# Reading a nanobody interface with a bacterial cytotoxin

The target is a bacterial cytotoxin, or possibly one domain of it.

Target sequence: MASKDRIRRKLRVPEEVVALIRGCHPQLKRKIKAGLRHILTEPESGKSLKDELEGIKSYRISRFRIIYRISSKQIIDVVAVGPRKTIYEETYRIIKKESNP

The binder is a 125-residue nanobody, numbered sequentially along its chain rather than by an antibody scheme.

Starting design: QVQLQESGGGLVQPGGSLRLSCAASGLTSSDYPLGWFRQAPGKEREFVAMISLEDGATDYADSVKGRFTISRDNGKNTVYLQMDSLKPEDTAVYYCAAVSDDYDQNALQLFIDSWGQGTQVTVSS

Predicted starting complex, target first:
Amino acid sequence: MASKDRIRRKLRVPEEVVALIRGCHPQLKRKIKAGLRHILTEPESGKSLKDELEGIKSYRISRFRIIYRISSKQIIDVVAVGPRKTIYEETYRIIKKESNP
Amino acid sequence: QVQLQESGGGLVQPGGSLRLSCAASGLTSSDYPLGWFRQAPGKEREFVAMISLEDGATDYADSVKGRFTISRDNGKNTVYLQMDSLKPEDTAVYYCAAVSDDYDQNALQLFIDSWGQGTQVTVSS
């Protein structure tokens, strides 16, 4: 039995999302990074999306959202990060591109 | 408050070998991944290798696969980088880094908690 209480998971972040986070105002950047750590610890804490975005989760940070997938018990993939007002359109565009490269 | 101390750098000829060491203190868990990054003059700091202290899983940059080996000392929080078949392009300051969780190479850019002071490796004829 492992002595650790948490499941070990790997966070994968696309290069464009890394660049976006690095360009954020320091206070927002800190909150986004804390949210990513929380998702690693409790991946089910995000809101499950519906319809064309089924299988994807949204984690709230003020007016921003972290969009992610639980790709396996051990892997979490970030899909997008951005303002609530535009993030779901952006996510749909990303998902459509993945299906139709 | 993780503290990291690199050692083992130096001047070697092409084809030579060096072994870098990173002594870590202040780790709150034995599962903190430790890794090596390097920075050549005028270039961005780049990932070299990483090892999980808990299960020993390793990852390498493509440019060093087959030539560099990362390892650890379970009795102490010490990580090593064995560098063989060194080339002039390996010339850089090598930094040890610690992270709080497991991240891919992109995400490491966001989450490195501490860096060492660096140790210079120079590969020159």

The site on the target combines an extended stretch from Arg8 to Pro14, partly strand, with helices bearing Val18, Ile21, Arg22, Lys33, Leu36, Arg37 and Leu40. It mixes positive charges with hydrophobic side chains, and the nanobody meets it mainly through its third binding loop, CDR3.

None of these binders was made or tested, so all structures and binding effects are predictions. Each trial makes one swap in the template, the best design so far, and is compared with it.

## 1. What does leucine in place of Phe111 do?

The variant is predicted to bind more weakly. In the template, this CDR3 phenylalanine rests against the target's Leu11, Lys33, Leu36 and Arg37. With leucine, the binder cannot be placed reliably. Leucine is hydrophobic too, but probably lacks the reach and flat face to cover the same surface. Phe111 stays.

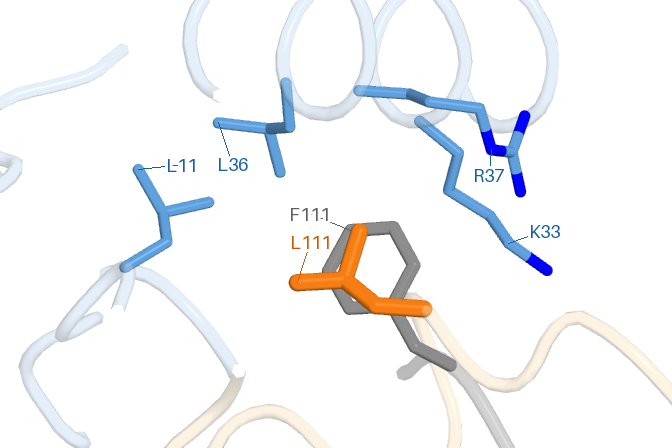
Leucine in place of Phe111 beside the target's Leu11, Lys33, Leu36 and Arg37, with the old side chain gray, the new one orange and target residues blue. Only one of the repeated predictions is pictured each time, with dashes for its possible hydrogen bonds; only those that persist from model to model count as bonds in the text.

## 2. How does phenylalanine in place of Asp102 fare?

The swap is predicted to be neutral. Asp102, in CDR3, lies against the target's Lys10 and forms a backbone hydrogen bond with Leu11. Phenylalanine touches both Arg8 and Lys10 but loses that bond, and the binder's Asn106 leaves the target's Glu15. Gains and losses may cancel, and the template is unchanged.

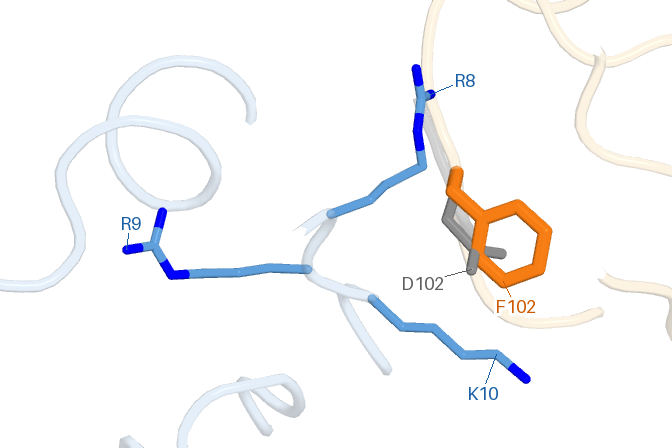
Phenylalanine in place of Asp102, with the target's Arg8, Arg9 and Lys10.

## 3. What follows from tryptophan in place of Asp104?

Predicted affinity falls. Asp104 holds CDR3 close to the target's strand, pairing backbones with Leu11, touching Arg12 and hydrogen bonding to the backbone of Val13. The tryptophan variant has no dependable pose. A bulky double ring may not fit where the chains run so close, and the swap is dropped.

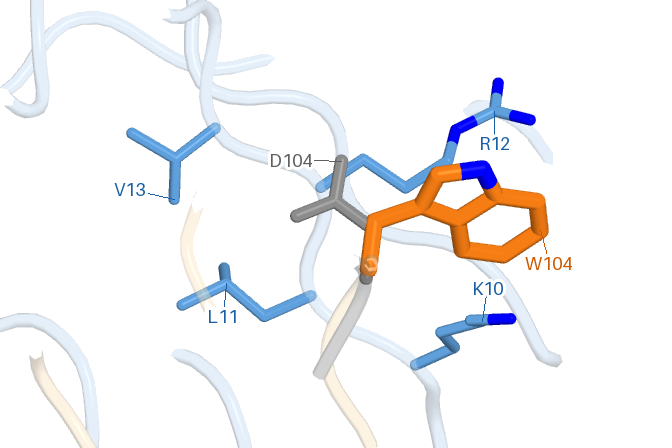
Tryptophan in place of Asp104, with the variant laid onto the earlier design's pose near the target's Lys10, Leu11, Arg12 and Val13.

## 4. What about aspartate in place of Ser100?

Predicted binding is stronger. Ser100, in CDR3, has no lasting contact with the target, whereas aspartate forms a salt bridge with the target's Arg37. Pairing a negative carboxylate with the positive arginine likely explains the gain, and Asp100 joins the template.

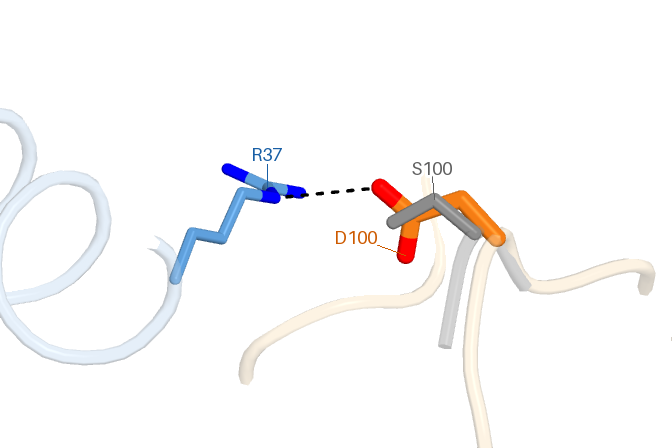
Aspartate in place of Ser100, with the target's Arg37.

## 5. How does alanine in place of Leu110 compare?

It is predicted to bind far more weakly. Leu110, in CDR3, nestles against Val18 and Ile21 on a target helix, while its backbone hydrogen bonds to Lys33. With alanine, no convincing complex emerges. A lone methyl group presumably leaves that hydrophobic patch unfilled, so leucine stays.

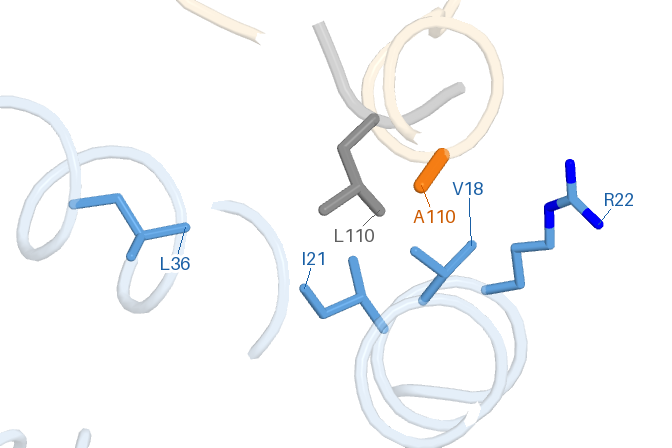
Alanine in place of Leu110, with the target's Val18, Ile21, Arg22 and Leu36.

## 6. And histidine in place of Leu110?

Predicted affinity drops sharply, and the binder's placement is again uncertain. Histidine has more bulk than alanine, but its flat, polar ring is probably a poor substitute for leucine against the target's Val18 and Ile21. The template keeps Leu110.

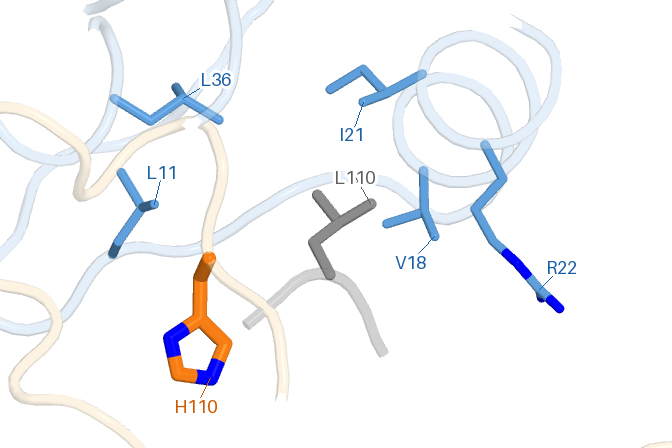
Histidine in place of Leu110, with the variant laid onto the earlier design's pose near the target's Leu11, Val18, Ile21, Arg22 and Leu36.

## 7. What happens with glutamate in place of Asp102?

The variant is predicted to bind more tightly. Glutamate keeps the contact with the target's Lys10 and the backbone bond with Leu11, and its extra methylene lets it reach Arg8. Phenylalanine also reached Arg8 but gave up the bond, so having both may help. No salt bridge appears here, despite the opposite charges. Glu102 is carried forward.

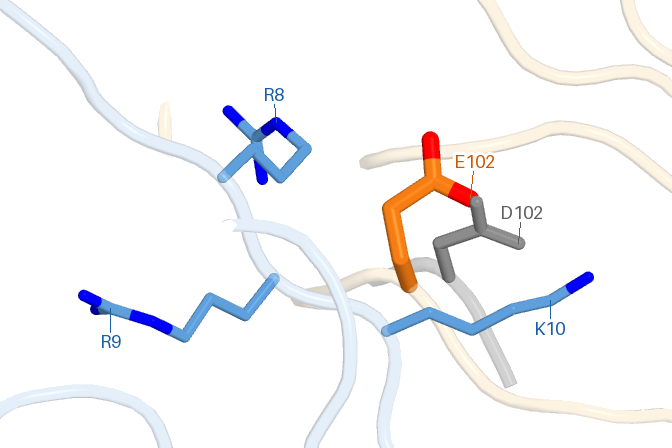
Glutamate in place of Asp102, with the target's Arg8, Arg9 and Lys10.

## 8. What does serine in place of Asp104 bring?

This swap is predicted to be beneficial. Serine preserves aspartate's interactions with the target's Leu11, Arg12 and Val13. Elsewhere, the binder's Gln109 lets go of Val18 and Arg22, and its Phe111 loses Leu11, so the contacts do not explain the gain. Taken with tryptophan, the result suggests that this position suits a small polar residue and needs no charge. Ser104 enters the template.

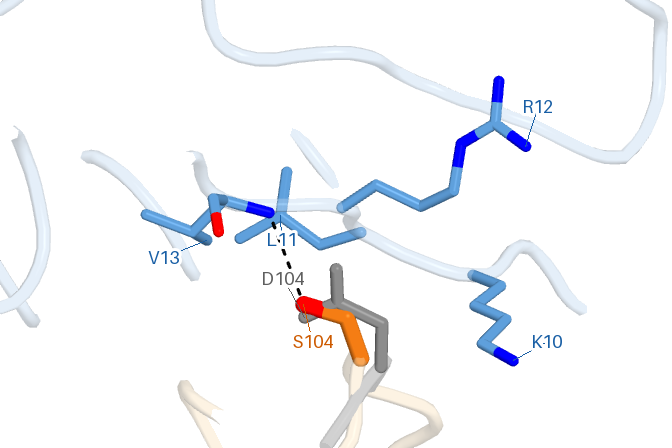
Serine in place of Asp104, with the target's Lys10, Leu11, Arg12 and Val13.

## 9. What comes of aspartate in place of Glu102?

Predicted affinity is essentially unchanged. Aspartate loses the target's Arg8 but retains Lys10 and the backbone bond with Leu11, while the binder's framework residue Glu44 gains a salt bridge with the target's Arg22. That bridge might compensate. Either way, glutamate's earlier advantage does not show alongside Ser104, a reminder that a swap's effect can depend on its background. Glu102 remains.

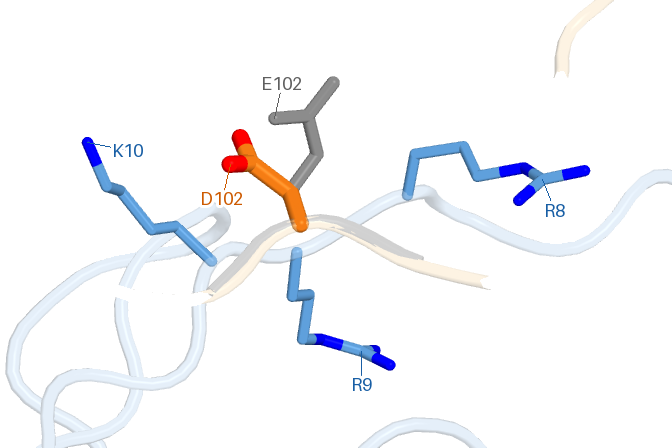
Aspartate in place of Glu102, with the target's Arg8, Arg9 and Lys10.

## 10. How does methionine in place of Leu34 fare?

Predicted binding is about the same. Neither side chain at this CDR1 position makes steady contact with the target, so exchanging one hydrophobic residue for another probably leaves the interface undisturbed. The template retains Leu34.

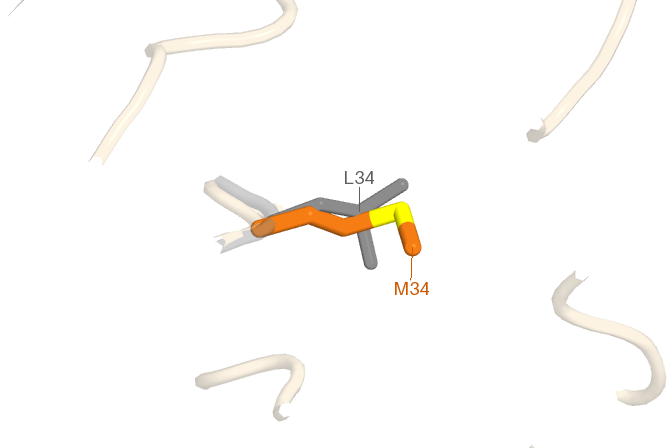
Methionine in place of Leu34, with no target residue close enough to be drawn.

## 11. What does tryptophan in place of Phe111 do?

The swap is predicted to be strongly deleterious. Phe111 now lies against the target's Lys33, Leu36 and Arg37, with its backbone hydrogen bonded to Arg37. Tryptophan yields no trustworthy pose. Since the smaller leucine also lost ground, this spot appears to select for shape as well as hydrophobicity. Phenylalanine is kept.

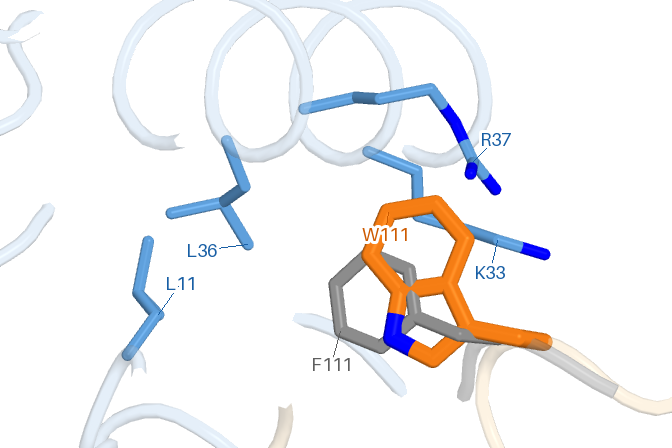
Tryptophan in place of Phe111, with the target's Leu11, Lys33, Leu36 and Arg37.

## 12. What about tryptophan in place of Leu110?

Predicted binding is much weaker. Leucine's fit against the target's Val18 and Ile21 gives way to an unresolved binding arrangement. Tryptophan offers ample hydrophobic surface, but is likely too large and rigid for this patch, and it is set aside.

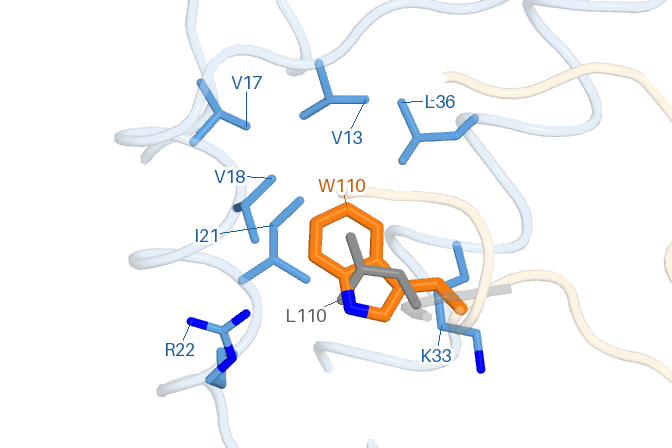
Tryptophan in place of Leu110, with target residues including Val13, Val18, Ile21, Arg22, Lys33 and Leu36.

## 13. How does tyrosine in place of Leu110 compare?

Predicted affinity falls steeply, with no reliable pose from which to read new contacts. Tyrosine brings a long, flat ring with a polar tip, which plausibly matches the target's Val18 and Ile21 less well than a compact, branched chain does. Leu110 stays.

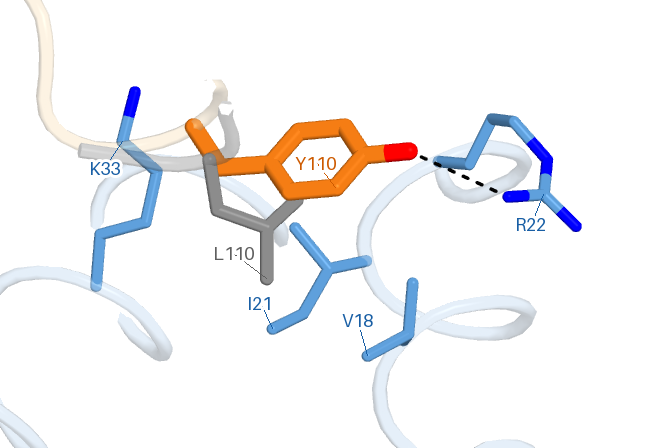
Tyrosine in place of Leu110, with the target's Val18, Ile21, Arg22 and Lys33.

## 14. What follows from glutamate in place of Phe111?

The variant is predicted to bind far more weakly. An acid might seem to suit the target's Lys33 and Arg37, but phenylalanine packs against those residues and Leu36, and long basic side chains offer hydrocarbon surface as well as charge. With glutamate, the binder adopts a different pose in which Glu111 pairs with the target's Arg6. That salt bridge apparently cannot replace the original fit, and the swap is discarded.

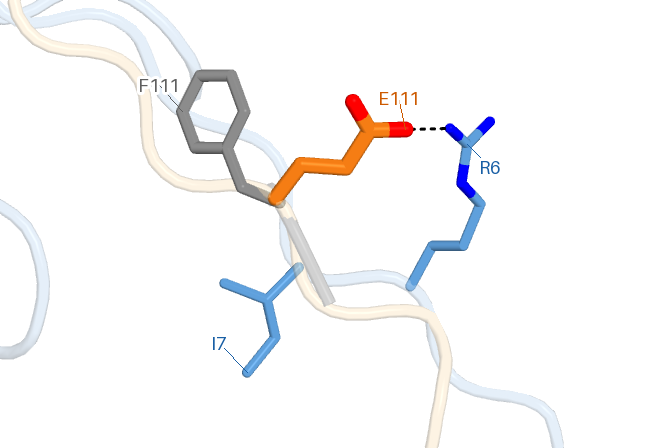
Glutamate in place of Phe111 near the target's Arg6 and Ile7, with the old binder laid onto the new pose.

## 15. What happens with phenylalanine in place of Leu110?

A large fall in affinity is predicted. Phenylalanine keeps the contact with the target's Val18 and the backbone bond to Lys33, but touches Arg22 instead of Ile21. The binder's Asn106 also picks up Val18. The ring seems unable to settle against Ile21 as leucine does, which suggests that even a wholly nonpolar replacement needs the matching shape. The template is unchanged.

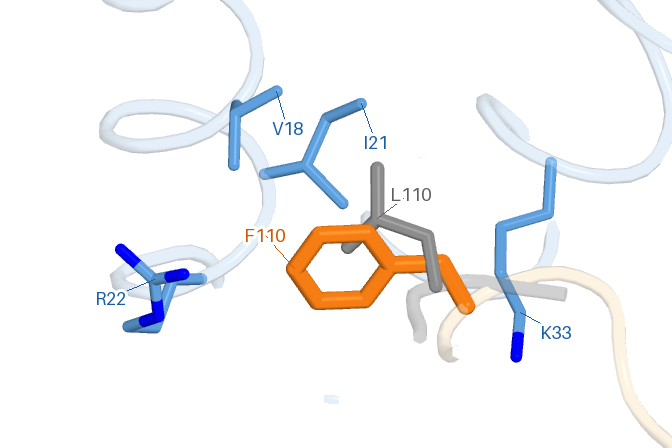
Phenylalanine in place of Leu110, with the target's Val18, Ile21, Arg22 and Lys33.

## 16. What does serine in place of Tyr103 bring?

Predicted binding is far weaker. Tyr103, in CDR3, spans Leu11 on the target's strand and Leu40 on a helix. With serine, the complex cannot be modelled with confidence. Serine retains a hydroxyl but has no ring, so the lost hydrophobic packing is the likely cause. Tyr103 is retained.

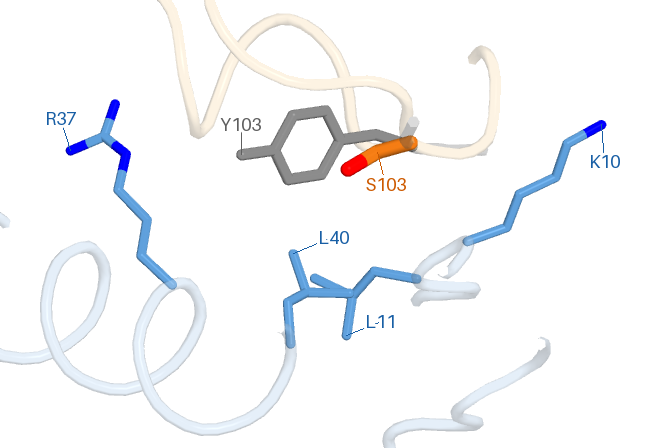
Serine in place of Tyr103, with the target's Lys10, Leu11, Arg37 and Leu40.

## 17. How does leucine in place of Asp101 fare?

The exchange is predicted to be neutral. In this template, CDR3's Asp101 touches the target's Leu40 and forms a salt bridge with Arg8, having paired with Arg6 in the starting design. Leucine gives up the bridge and lies against Arg37, Leu40 and Thr41. Wider packing may offset the lost charge pair, and Asp101 stays.

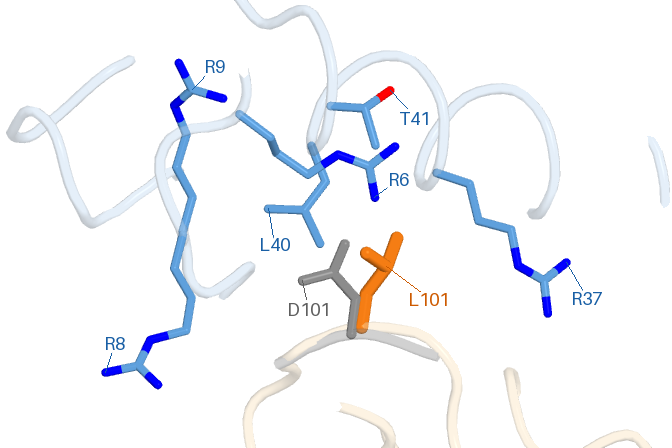
Leucine in place of Asp101, with the target's Arg6, Arg8, Arg9, Arg37, Leu40 and Thr41.

## 18. What about tyrosine in place of Glu102?

Predicted affinity rises. Like glutamate, tyrosine touches the target's Arg8 and Lys10 and keeps the backbone bond with Leu11, but it also hydrogen bonds to Arg8. In the binder's CDR2, Ser52 gains a hydrogen bond and Asp55 a salt bridge to the same arginine, while the binder's Asp113 loses its bridge to Arg37.

The network around Arg8 probably accounts for the gain. Phenylalanine's neutral result hints that the hydroxyl matters, although that trial used an earlier template. Tyr102 is carried forward.

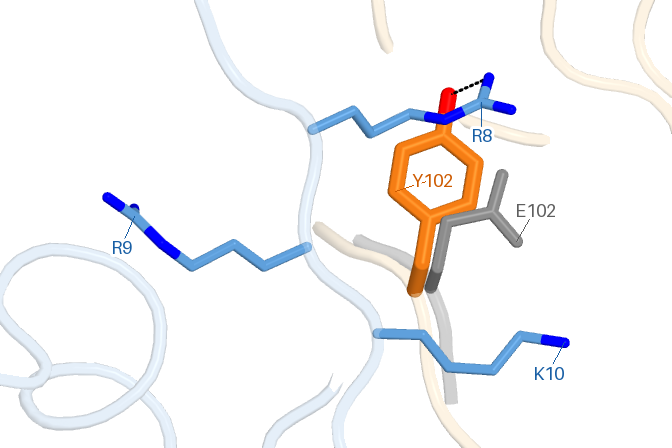
Tyrosine in place of Glu102, with the target's Arg8, Arg9 and Lys10.

## 19. What does tyrosine in place of Phe111 do?

The variant is predicted to bind much more weakly. Phenylalanine sits against the target's Lys33, Leu36 and Arg37, yet one added hydroxyl leaves the binder without a credible pose. The group may crowd the site or be buried without a hydrogen-bonding partner. Phe111 stays.

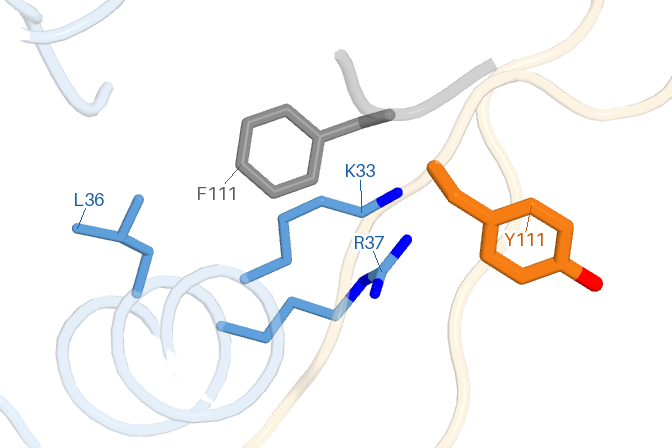
Tyrosine in place of Phe111, with the variant laid onto the earlier design's pose near the target's Lys33, Leu36 and Arg37.

## Which design comes out ahead?

The best design, from trial 18, carries aspartate in place of Ser100, tyrosine in place of Asp102 and serine in place of Asp104. It is predicted to bind far more tightly than the starting design, and its interface is modelled with confidence.

Final design: QVQLQESGGGLVQPGGSLRLSCAASGLTSSDYPLGWFRQAPGKEREFVAMISLEDGATDYADSVKGRFTISRDNGKNTVYLQMDSLKPEDTAVYYCAAVDDYYSQNALQLFIDSWGQGTQVTVSS

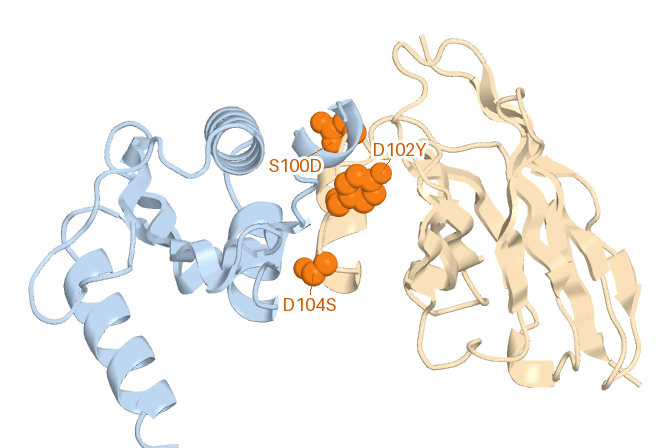
The whole final complex, with the target pale blue, the binder pale orange and the side chains that differ from the start as orange spheres.

## What does this target want from a binder?

The predictions favor a closely fitted hydrophobic core in CDR3: Tyr103 against the target's Leu11 and Leu40, Leu110 against Val18 and Ile21, and Phe111 against Lys33, Leu36 and Arg37. Every replacement tried at these binder positions lowers predicted affinity, though position 103 was probed only with serine.

Around that core, they favor backbone pairing with the target's Leu11 through binder positions 102 and 104, with a small polar side chain such as serine at 104. They also favor partners for the target's arginines: Asp100 for Arg37, and Tyr102, supported by Ser52 and Asp55, for Arg8. Binder position 101 accepts aspartate or leucine, and position 34 leucine or methionine.

They argue against shrinking the core side chains, placing a ring at 110 or tryptophan at 104, and enlarging or charging Phe111. On this positively charged site, an added acid looks most useful where it reaches a basic residue without displacing hydrophobic packing.